# Editing a nanobody against bacterial mannose-6-phosphate isomerase

The starting design is a nanobody that sits against loops and strands of a bacterial mannose-6-phosphate isomerase, using all three CDRs and part of its framework. The structures and binding effects described here all come from computation, and none has been measured.

Target sequence: MSDDYTTGKDRGKQPFVVNIEDASVENSHYRRTLWTGEHLQLTVMSIDVGDDVGLEVHPDNDQFLRVEQGAGRTEMGPAEDDLNFVREVKDDDVIMVPAGTWHNVVNTGDTPLKLYALYGPPDHEPGTVHPAHKDAEKDPNED

Starting nanobody: EVQLVESGGGLVQAGGSLRLSCVASGIPLSRYLVAWYRQPPGNERDWVATIYRDLTIYADSVKGRFTVSRDNAKNTLYLQMNSLEPEDTATYYCWDRRRRIWGQGTLVTVSS

Predicted starting complex, target first:
């Protein structure tokens, strides 16, 4: 029995069990946190067709992303204009982003790209919900 | 300071072609995701095509008929629309992902 993941409430700092495929595929928001602890943060993301996660860099976090549904292309590199690592990604692929690495994931498929991510350490405020990508860019707690 | 200005819309017969332009000022188009959307009369805005660096992606409804391209020297995004159908009638917008800016739109009317 999975714990409730549909309310937009971050379940961090308590034991928590969820089917991550269900949580990722059923999520329609660009991003929301599910569980934020002291050292790890679990989020789910849905990237619209023709959109991307967004080119960014996290100087102090490693990031794990896993594709639960759809197809994309990941790009990484040492600078905003030097993304020299390029790979296609599909269901069950993992994308590992070292701290300080510029990165993006573009939805190249014909359905929403469903992902979950772990940040080490946490990157977003617990309980953050960004219904669309534009909401992430307006959030004063985001870079 | 960042502006997107679409042009090239008009009235065209079914089966015809049009080329839309989107001129950007204030940022280079080559670095960030830029897309075409369209809004049919009385309907929501639908995604049409995306260009991001060397990647081009199209909605199924326009594949094989529309081509997106970019001229970095002119900082201009293009949408070549061939084999136009009445269902392509819409106001076409370009969209800059980084700044979340839409242009004013350019109306395309396809008559039978």
């Amino acid at each position: 029995m999975s714990d409730d993941y549909t309310t937009g409430k971050d379940r961090g700092k308590q034991p928590f069990v969820v089917n991550i495929e269900d949580a990722s595929v059923e999520n329609s928001h660009y991003r929301r946190t599910l569980w934020t602890g002291e050292h790890l943060q679990l989020t789910v993301m849905s990237i619209d067709v023709g959109d991307d996660v967004g080119l960014e860099v996290h100087p102090d976090n490693d990031q794990f992303l896993r594709v639960e549904q759809g197809a994309g292309r990941t790009e990484m590199g040492p600078a905003e204009d030097d993304l020299n690592f390029v790979r296609e990604v599909k269901d069950d692929d993992v994308i590992m982003v070292p701290a300080g690495t510029w990165h993006n994931v573009v939805n190249t498929g014909d359905t929403p790209l469903k992902l979950y991510a772990l940040y080490g350490p946490p990157d977003h405020e617990p309980g953050t919900v960004h219904p669309a990508h534009k909401d992430a860019e307006k959030d004063p707690n985001e870079d | 300071e960042v502006q997107l200005v679409e042009s090239g819309g008009g009235l065209v017969q079914a089966g015809g072609s049009l080329r839309l332009s989107c001129v950007a000022s204030g940022i280079p188009l080559s670095r960030y995701l830029v897309a075409w959307y369209r809004q049919p009369p009385g309907n929501e805005r639908d995604w049409v095509a995306t260009i991001y660096r060397d990647l081009t992606i199209y909605a199924d409804s326009v594949k094989g008929r529309f081509t997106v391209s970019r001229d970095n020297a002119k900082n201009t995004l293009y949408l070549q629309m061939n084999s136009l159908e009445p269902e392509d009638t819409a106001t076409y917008y370009c969209w800059d992902r980084r700044r979340r800016i839409w242009g004013q739109g350019t109306l395309v009317t396809v008559s039978s």

Numbering runs sequentially along each chain, without an antibody scheme. In CDR1, R31 and Y32 reach target E80, while L33 rests on target D51 and D52. CDR2 covers target R73, E75, N104, V106 and T108. In CDR3, R97 forms salt bridges with target D51, D52 and E137. Framework W47 lies against target V49 and G50.

Each variant is built on the best design so far, called the template, and compared with it.

## 1. L33I

L33I reduces predicted binding. The leucine lies against target D51 and D52, whereas the isoleucine variant cannot be placed reliably on the target. Isoleucine is just as large but branches nearer the backbone, so shape may matter against this loop. The starting design remains the template.

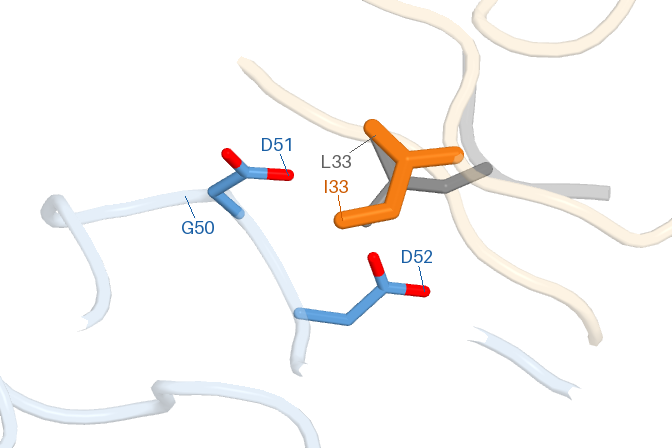
L33I beside target G50, D51 and D52, with the old side chain gray, the new one orange and target residues blue. Only one of the repeated predictions is pictured each time, with dashes for its possible hydrogen bonds; the text follows the consensus of the predictions, so the two can differ.

## 2. Y52R

With Y52R, the predicted effect is strongly negative. The CDR2 tyrosine hydrogen-bonds to target E75 and N104 and presses against E75 and V106. The variant has no dependable binding mode. Arginine could in principle pair with the glutamate, but it probably cannot replace a flat ring tipped with a hydroxyl. Y52 stays.

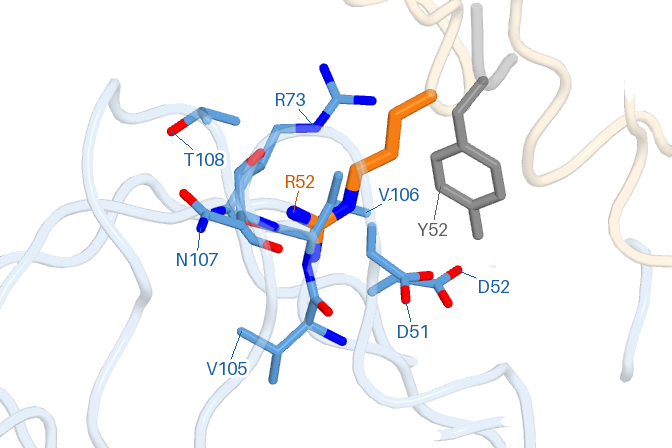
Y52R, laid onto the earlier design's pose, near target D51, D52, R73 and V106.

## 3. Y52I

Y52I greatly reduces predicted binding, and no convincing complex emerges. Isoleucine offers a hydrophobic surface for target V106, but its side chain cannot make the tyrosine's hydrogen bonds to target E75 and N104. Together with Y52R, this suggests that the site needs both packing and a well-placed polar group.

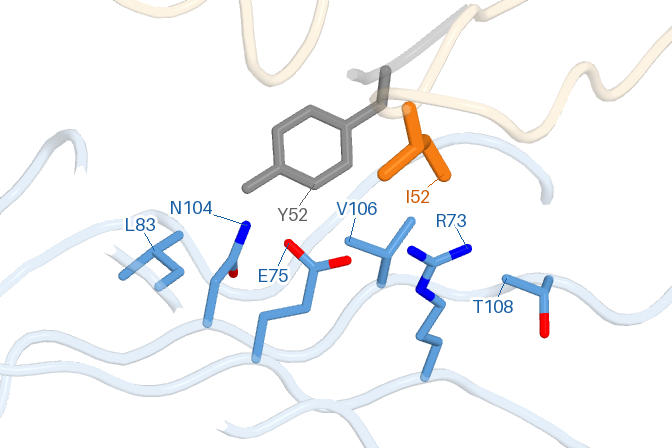
Y52I among target R73, E75, N104 and V106.

## 4. L33W/D54S

For L33W/D54S, predicted binding is sharply reduced. Tryptophan puts a much larger group where leucine meets target D51 and D52, and serine removes the charge behind binder D54's salt bridge to target R73. The variant's placement is uncertain, and either edit could be responsible. Neither is kept.

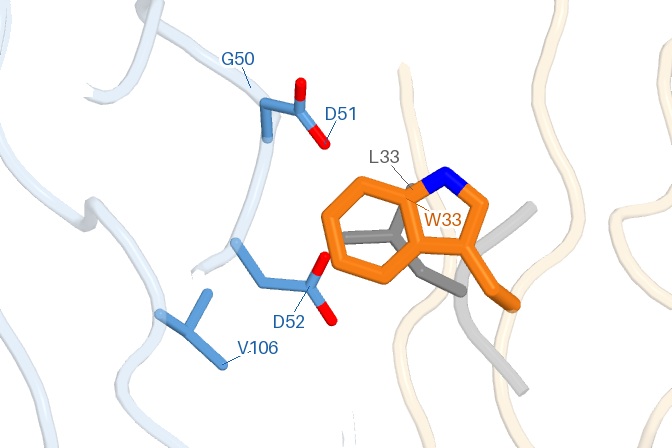
L33W next to target G50, D51, D52 and V106.

## 5. I57L

I57L improves predicted binding. Both side chains at this CDR2 position lean on target T108, and elsewhere binder Y32 gains packing against target L55. The different branching may let the nanobody settle a little differently, bringing CDR1 closer. This variant becomes the template.

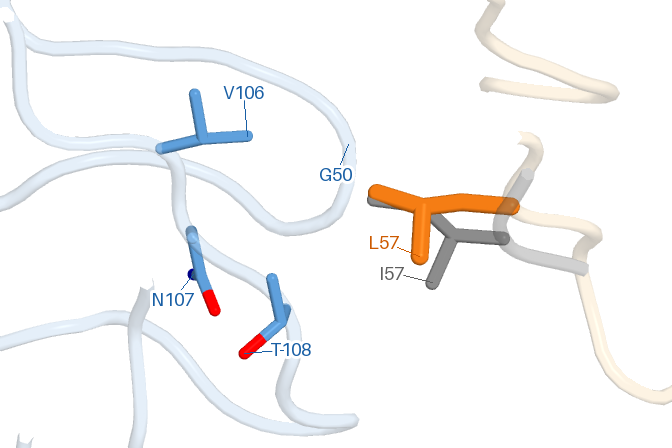
I57L with target G50, V106, N107 and T108.

## 6. R99V

R99V leaves predicted binding essentially unchanged. Neither arginine nor valine makes a lasting contact with the target from this CDR3 position, which probably explains why such a different side chain is tolerated. The template keeps R99.

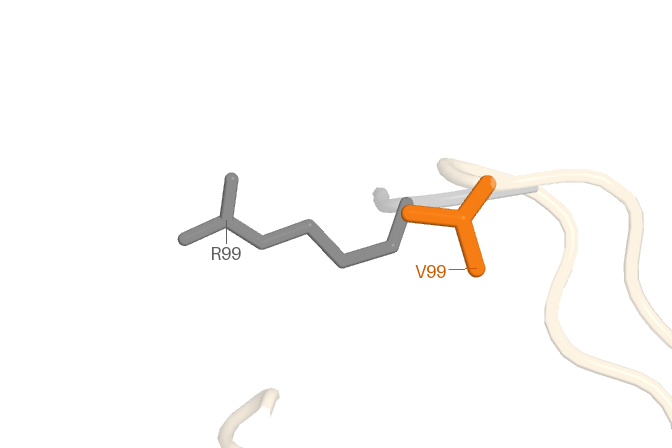
R99V, with no target residue close enough to be drawn.

## 7. L33R

The predicted effect of L33R is strongly negative. A positive charge looks attractive here, since the leucine touches the acidic target residues D51 and D52, yet the variant finds no reliable orientation. Binder R97 already pairs with those aspartates, so another arginine may crowd or repel it while giving up the leucine's fit.

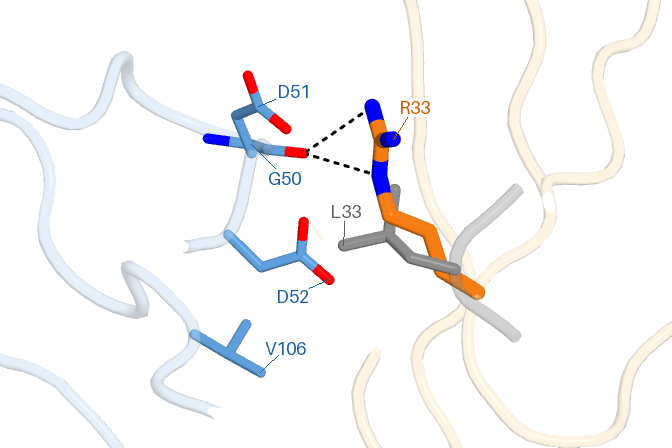
L33R near target G50, D51, D52 and V106.

## 8. R53Y

R53Y reduces predicted binding by a wide margin. In the template, this CDR2 arginine forms a salt bridge with target E75, lies along E75 and L83, and hydrogen-bonds to the L83 backbone. Tyrosine is neutral and more rigid, so it likely cannot do the same, though there is no trustworthy complex to inspect. R53 stays.

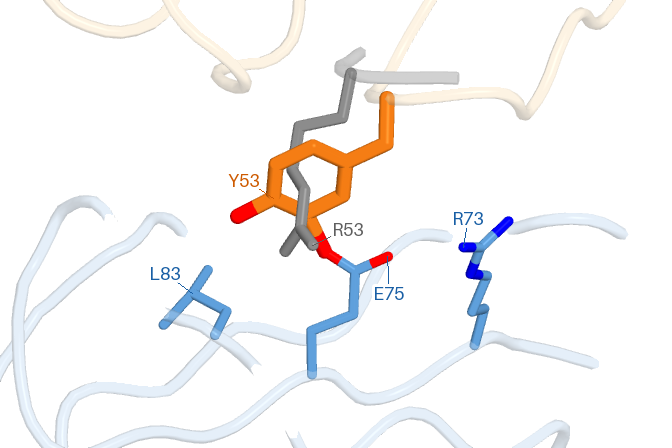
R53Y beside target R73, E75 and L83.

## 9. V34M/T56E

With V34M/T56E, predicted binding is improved. Neither position 34 in CDR1 nor position 56 in CDR2 touches the target consistently, before or after, so the contacts do not explain the gain. An indirect effect on loop shape is possible, and neither edit can be credited alone. Both join I57L in the template.

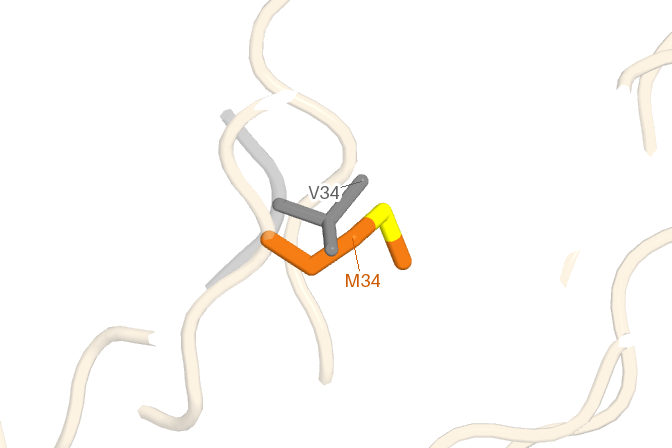
V34M, with no target residue near enough to show.

## 10. L55Q/R97Y

L55Q/R97Y has a large negative predicted effect. Binder R97 forms salt bridges with target D51 and D52, hydrogen-bonds to target H133 and the V53 backbone, and rests against H133. Binder L55 lies on target R73. With both replaced, the complex is poorly defined. Losing the charge that faces the aspartates is a plausible cause, but the glutamine may contribute too.

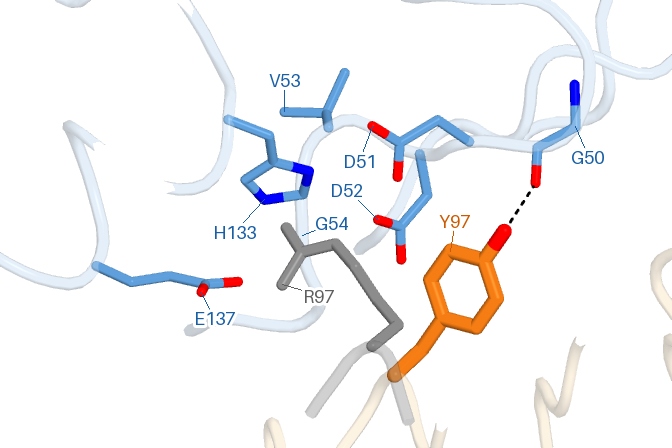
R97Y among target D51, D52, V53, H133 and E137.

## 11. Y32R

After Y32R, predicted binding is reduced. The CDR1 tyrosine hydrogen-bonds to target E80, while the arginine holds no stable contact with the target. A nearby opposite charge does not guarantee a salt bridge, and the stiffer tyrosine may present its donor group more consistently. Y32 is retained.

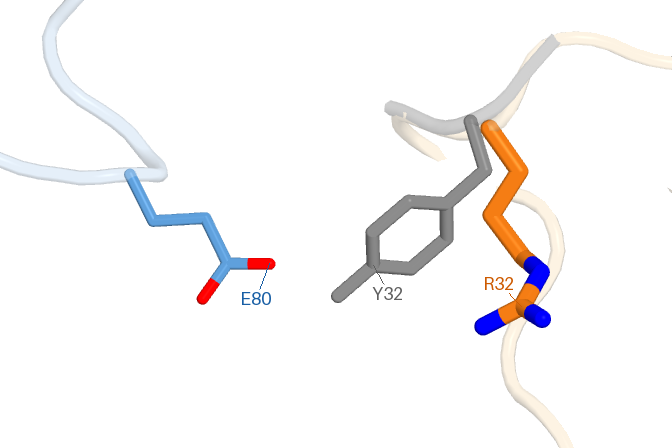
Y32R and target E80.

## 12. L33Y

The predicted effect of L33Y is negative. Tyrosine keeps the packing against target D51 and D52 and adds a hydrogen bond to the target G50 backbone. Binder L57 also gains contact with G50, and binder R100 bonds to the backbone of target E137.

In exchange, binder Y32 loses its hydrogen bond to target E80, binder T50 its packing against target G50, and binder L57 its contact with target T108. The larger ring seems to shift the surrounding interface, so a new hydrogen bond can come at a net cost. Leucine stays.

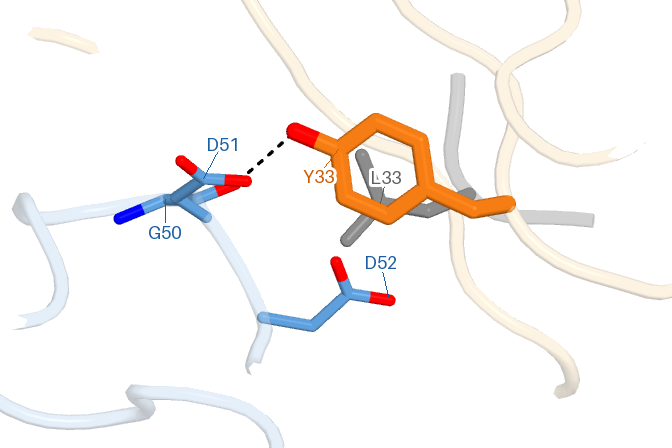
L33Y against target G50, D51 and D52.

## 13. Y52E/R98N

Y52E/R98N greatly reduces predicted binding and leaves no credible docked arrangement. Glutamate removes the ring that contacts target E75 and V106 and brings a negative charge toward E75. Binder R98 only grazes target L55 and E80 in the template. The earlier Y52 variants make position 52 the likelier cause, although this pair does not separate the edits.

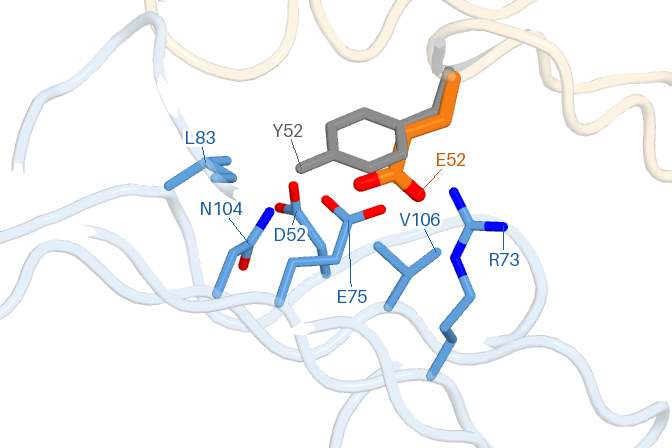
Y52E, laid onto the earlier design's pose, near target R73, E75, N104 and V106.

## 14. Y32R/R100K

With Y32R/R100K, the predicted effect is negative. This time binder R32 does form a salt bridge with target E80, replacing the tyrosine's hydrogen bond. It also lies against target L55 and E80 and bonds to the L55 backbone. Meanwhile, binder R100's packing against target E137 gives way to a lysine that just brushes A136 and E137.

Y32R also reduces predicted binding on its own, so the loss cannot be pinned on the lysine. Neither edit is carried forward.

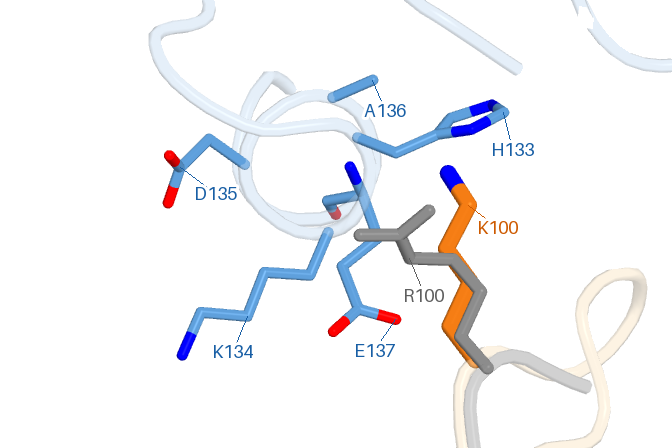
R100K beside the target stretch from H133 to E137.

## 15. R98D

R98D leaves predicted binding about the same. The arginine makes only glancing contact with target L55 and E80, and the aspartate has no persistent partner. Tolerance of a charge reversal suggests that this CDR3 side chain contributes little in the template, despite its salt bridge to target E80 in the starting design. The template keeps R98.

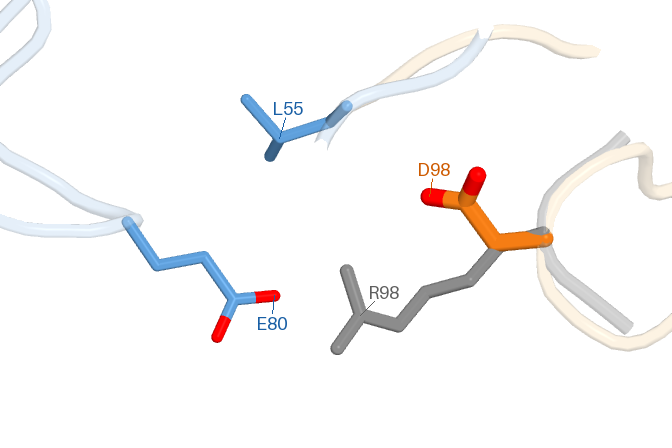
R98D with target L55 and E80.

## 16. R31I

R31I has a positive predicted effect. In the template, this CDR1 arginine rests against target D81 and no longer shows its starting salt bridge to E80. Isoleucine preserves the D81 contact, and binder framework Y37 gains packing against target K134. A compact side chain may serve better where a long, flexible one supplies only packing. R31I enters the template.

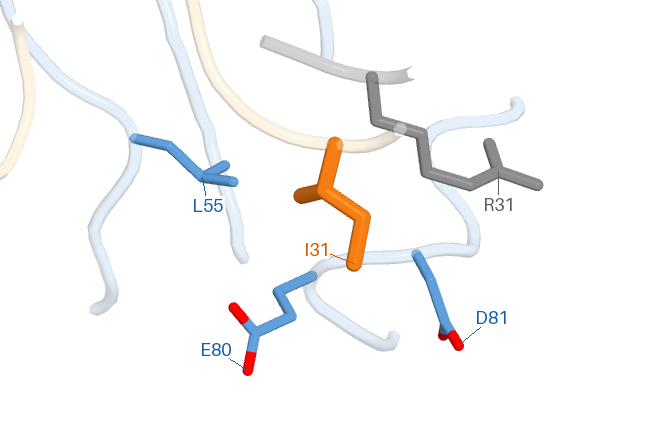
R31I near target L55, E80 and D81.

## 17. Y32E/R53V

For Y32E/R53V, predicted binding is greatly reduced. Binder Y32 touches target L55 and hydrogen-bonds to target E80, which a glutamate would tend to repel. Valine lacks the charge and reach that binder R53 uses to engage target E75 and L83. The variant cannot be positioned with confidence, and either change or both could be the reason.

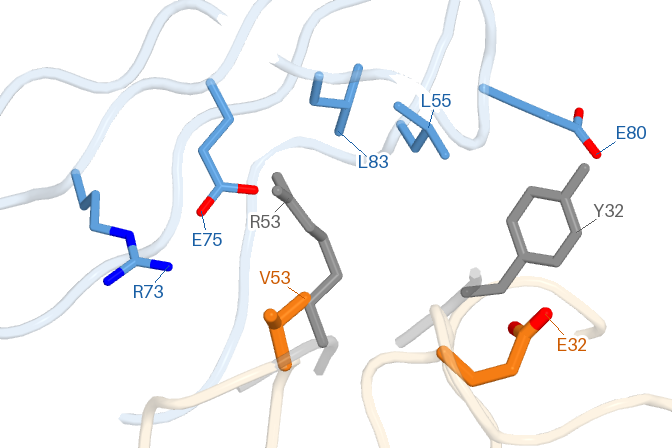
R53V and Y32E with target L55, R73, E75, E80 and L83.

## 18. R53K

R53K reduces predicted binding. Lysine keeps the salt bridge to target E75 and avoids the close approach to positively charged target R73, but loses the packing against E75 and L83 and the hydrogen bond to the L83 backbone. Elsewhere, binder R97 gains packing against target D52, while binder Y37 loses target K134 and binder W95 loses target D51 and H133.

Charge therefore seems to be only part of the arginine's job, with its length and broad guanidinium group supplying the rest. The template keeps R53.

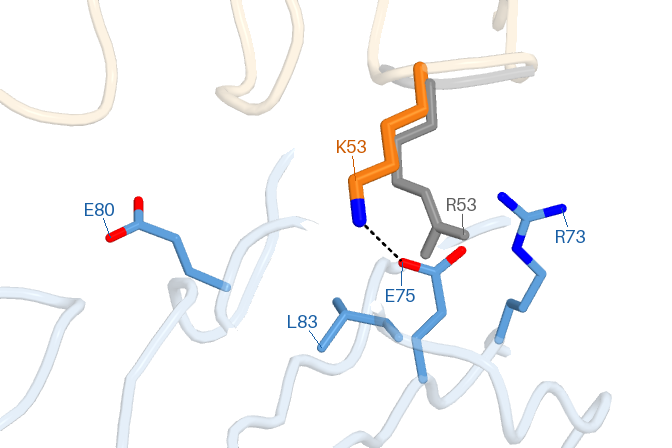
R53K beside target R73, E75, E80 and L83.

## What this target wants from a binder

The best design carries R31I/V34M/T56E/I57L. Its predicted binding is greatly improved over the start, and its interface is modelled with moderate confidence.

Best design: EVQLVESGGGLVQAGGSLRLSCVASGIPLSIYLMAWYRQPPGNERDWVATIYRDLELYADSVKGRFTVSRDNAKNTLYLQMNSLEPEDTATYYCWDRRRRIWGQGTLVTVSS

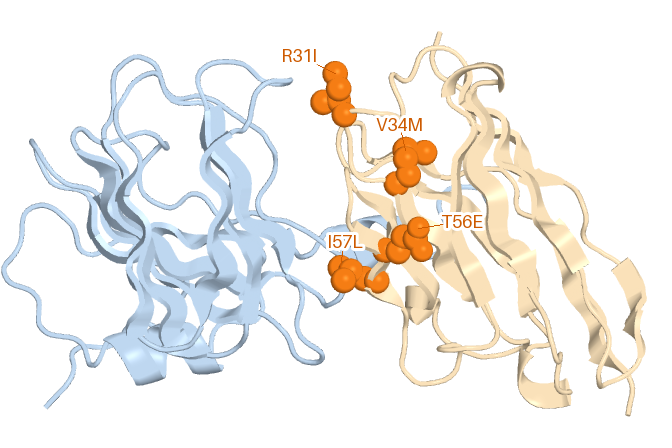
The whole final complex, with the target pale blue, the binder pale orange and side chains that differ from the start as orange spheres.

The predictions favor keeping the central contacts intact. At binder position 52, that means a tyrosine that can both pack against target E75 and V106 and hydrogen-bond to E75 and N104. Position 53 favors an arginine spanning target E75 and L83. Position 33 prefers leucine against target D51 and D52, and position 32 prefers tyrosine facing target E80. Binder R97 also looks important, pairing with target D51 and D52 and bonding to Y30, V53 and H133, although no variant changes it alone.

The predicted gains come from around these residues: binder I31 against target D81, binder L57 against target T108, and the V34M/T56E pair, which has no lasting target contact. Binder positions 98 and 99 tolerate the single edits tried.

The predictions argue against removing the ring at binder position 52, shortening or neutralizing R53, and changing the size or branching of L33. They also discourage adding arginine simply because the surface is acidic: at binder positions 32, 33 and 52, the neutral side chain already in place is favored.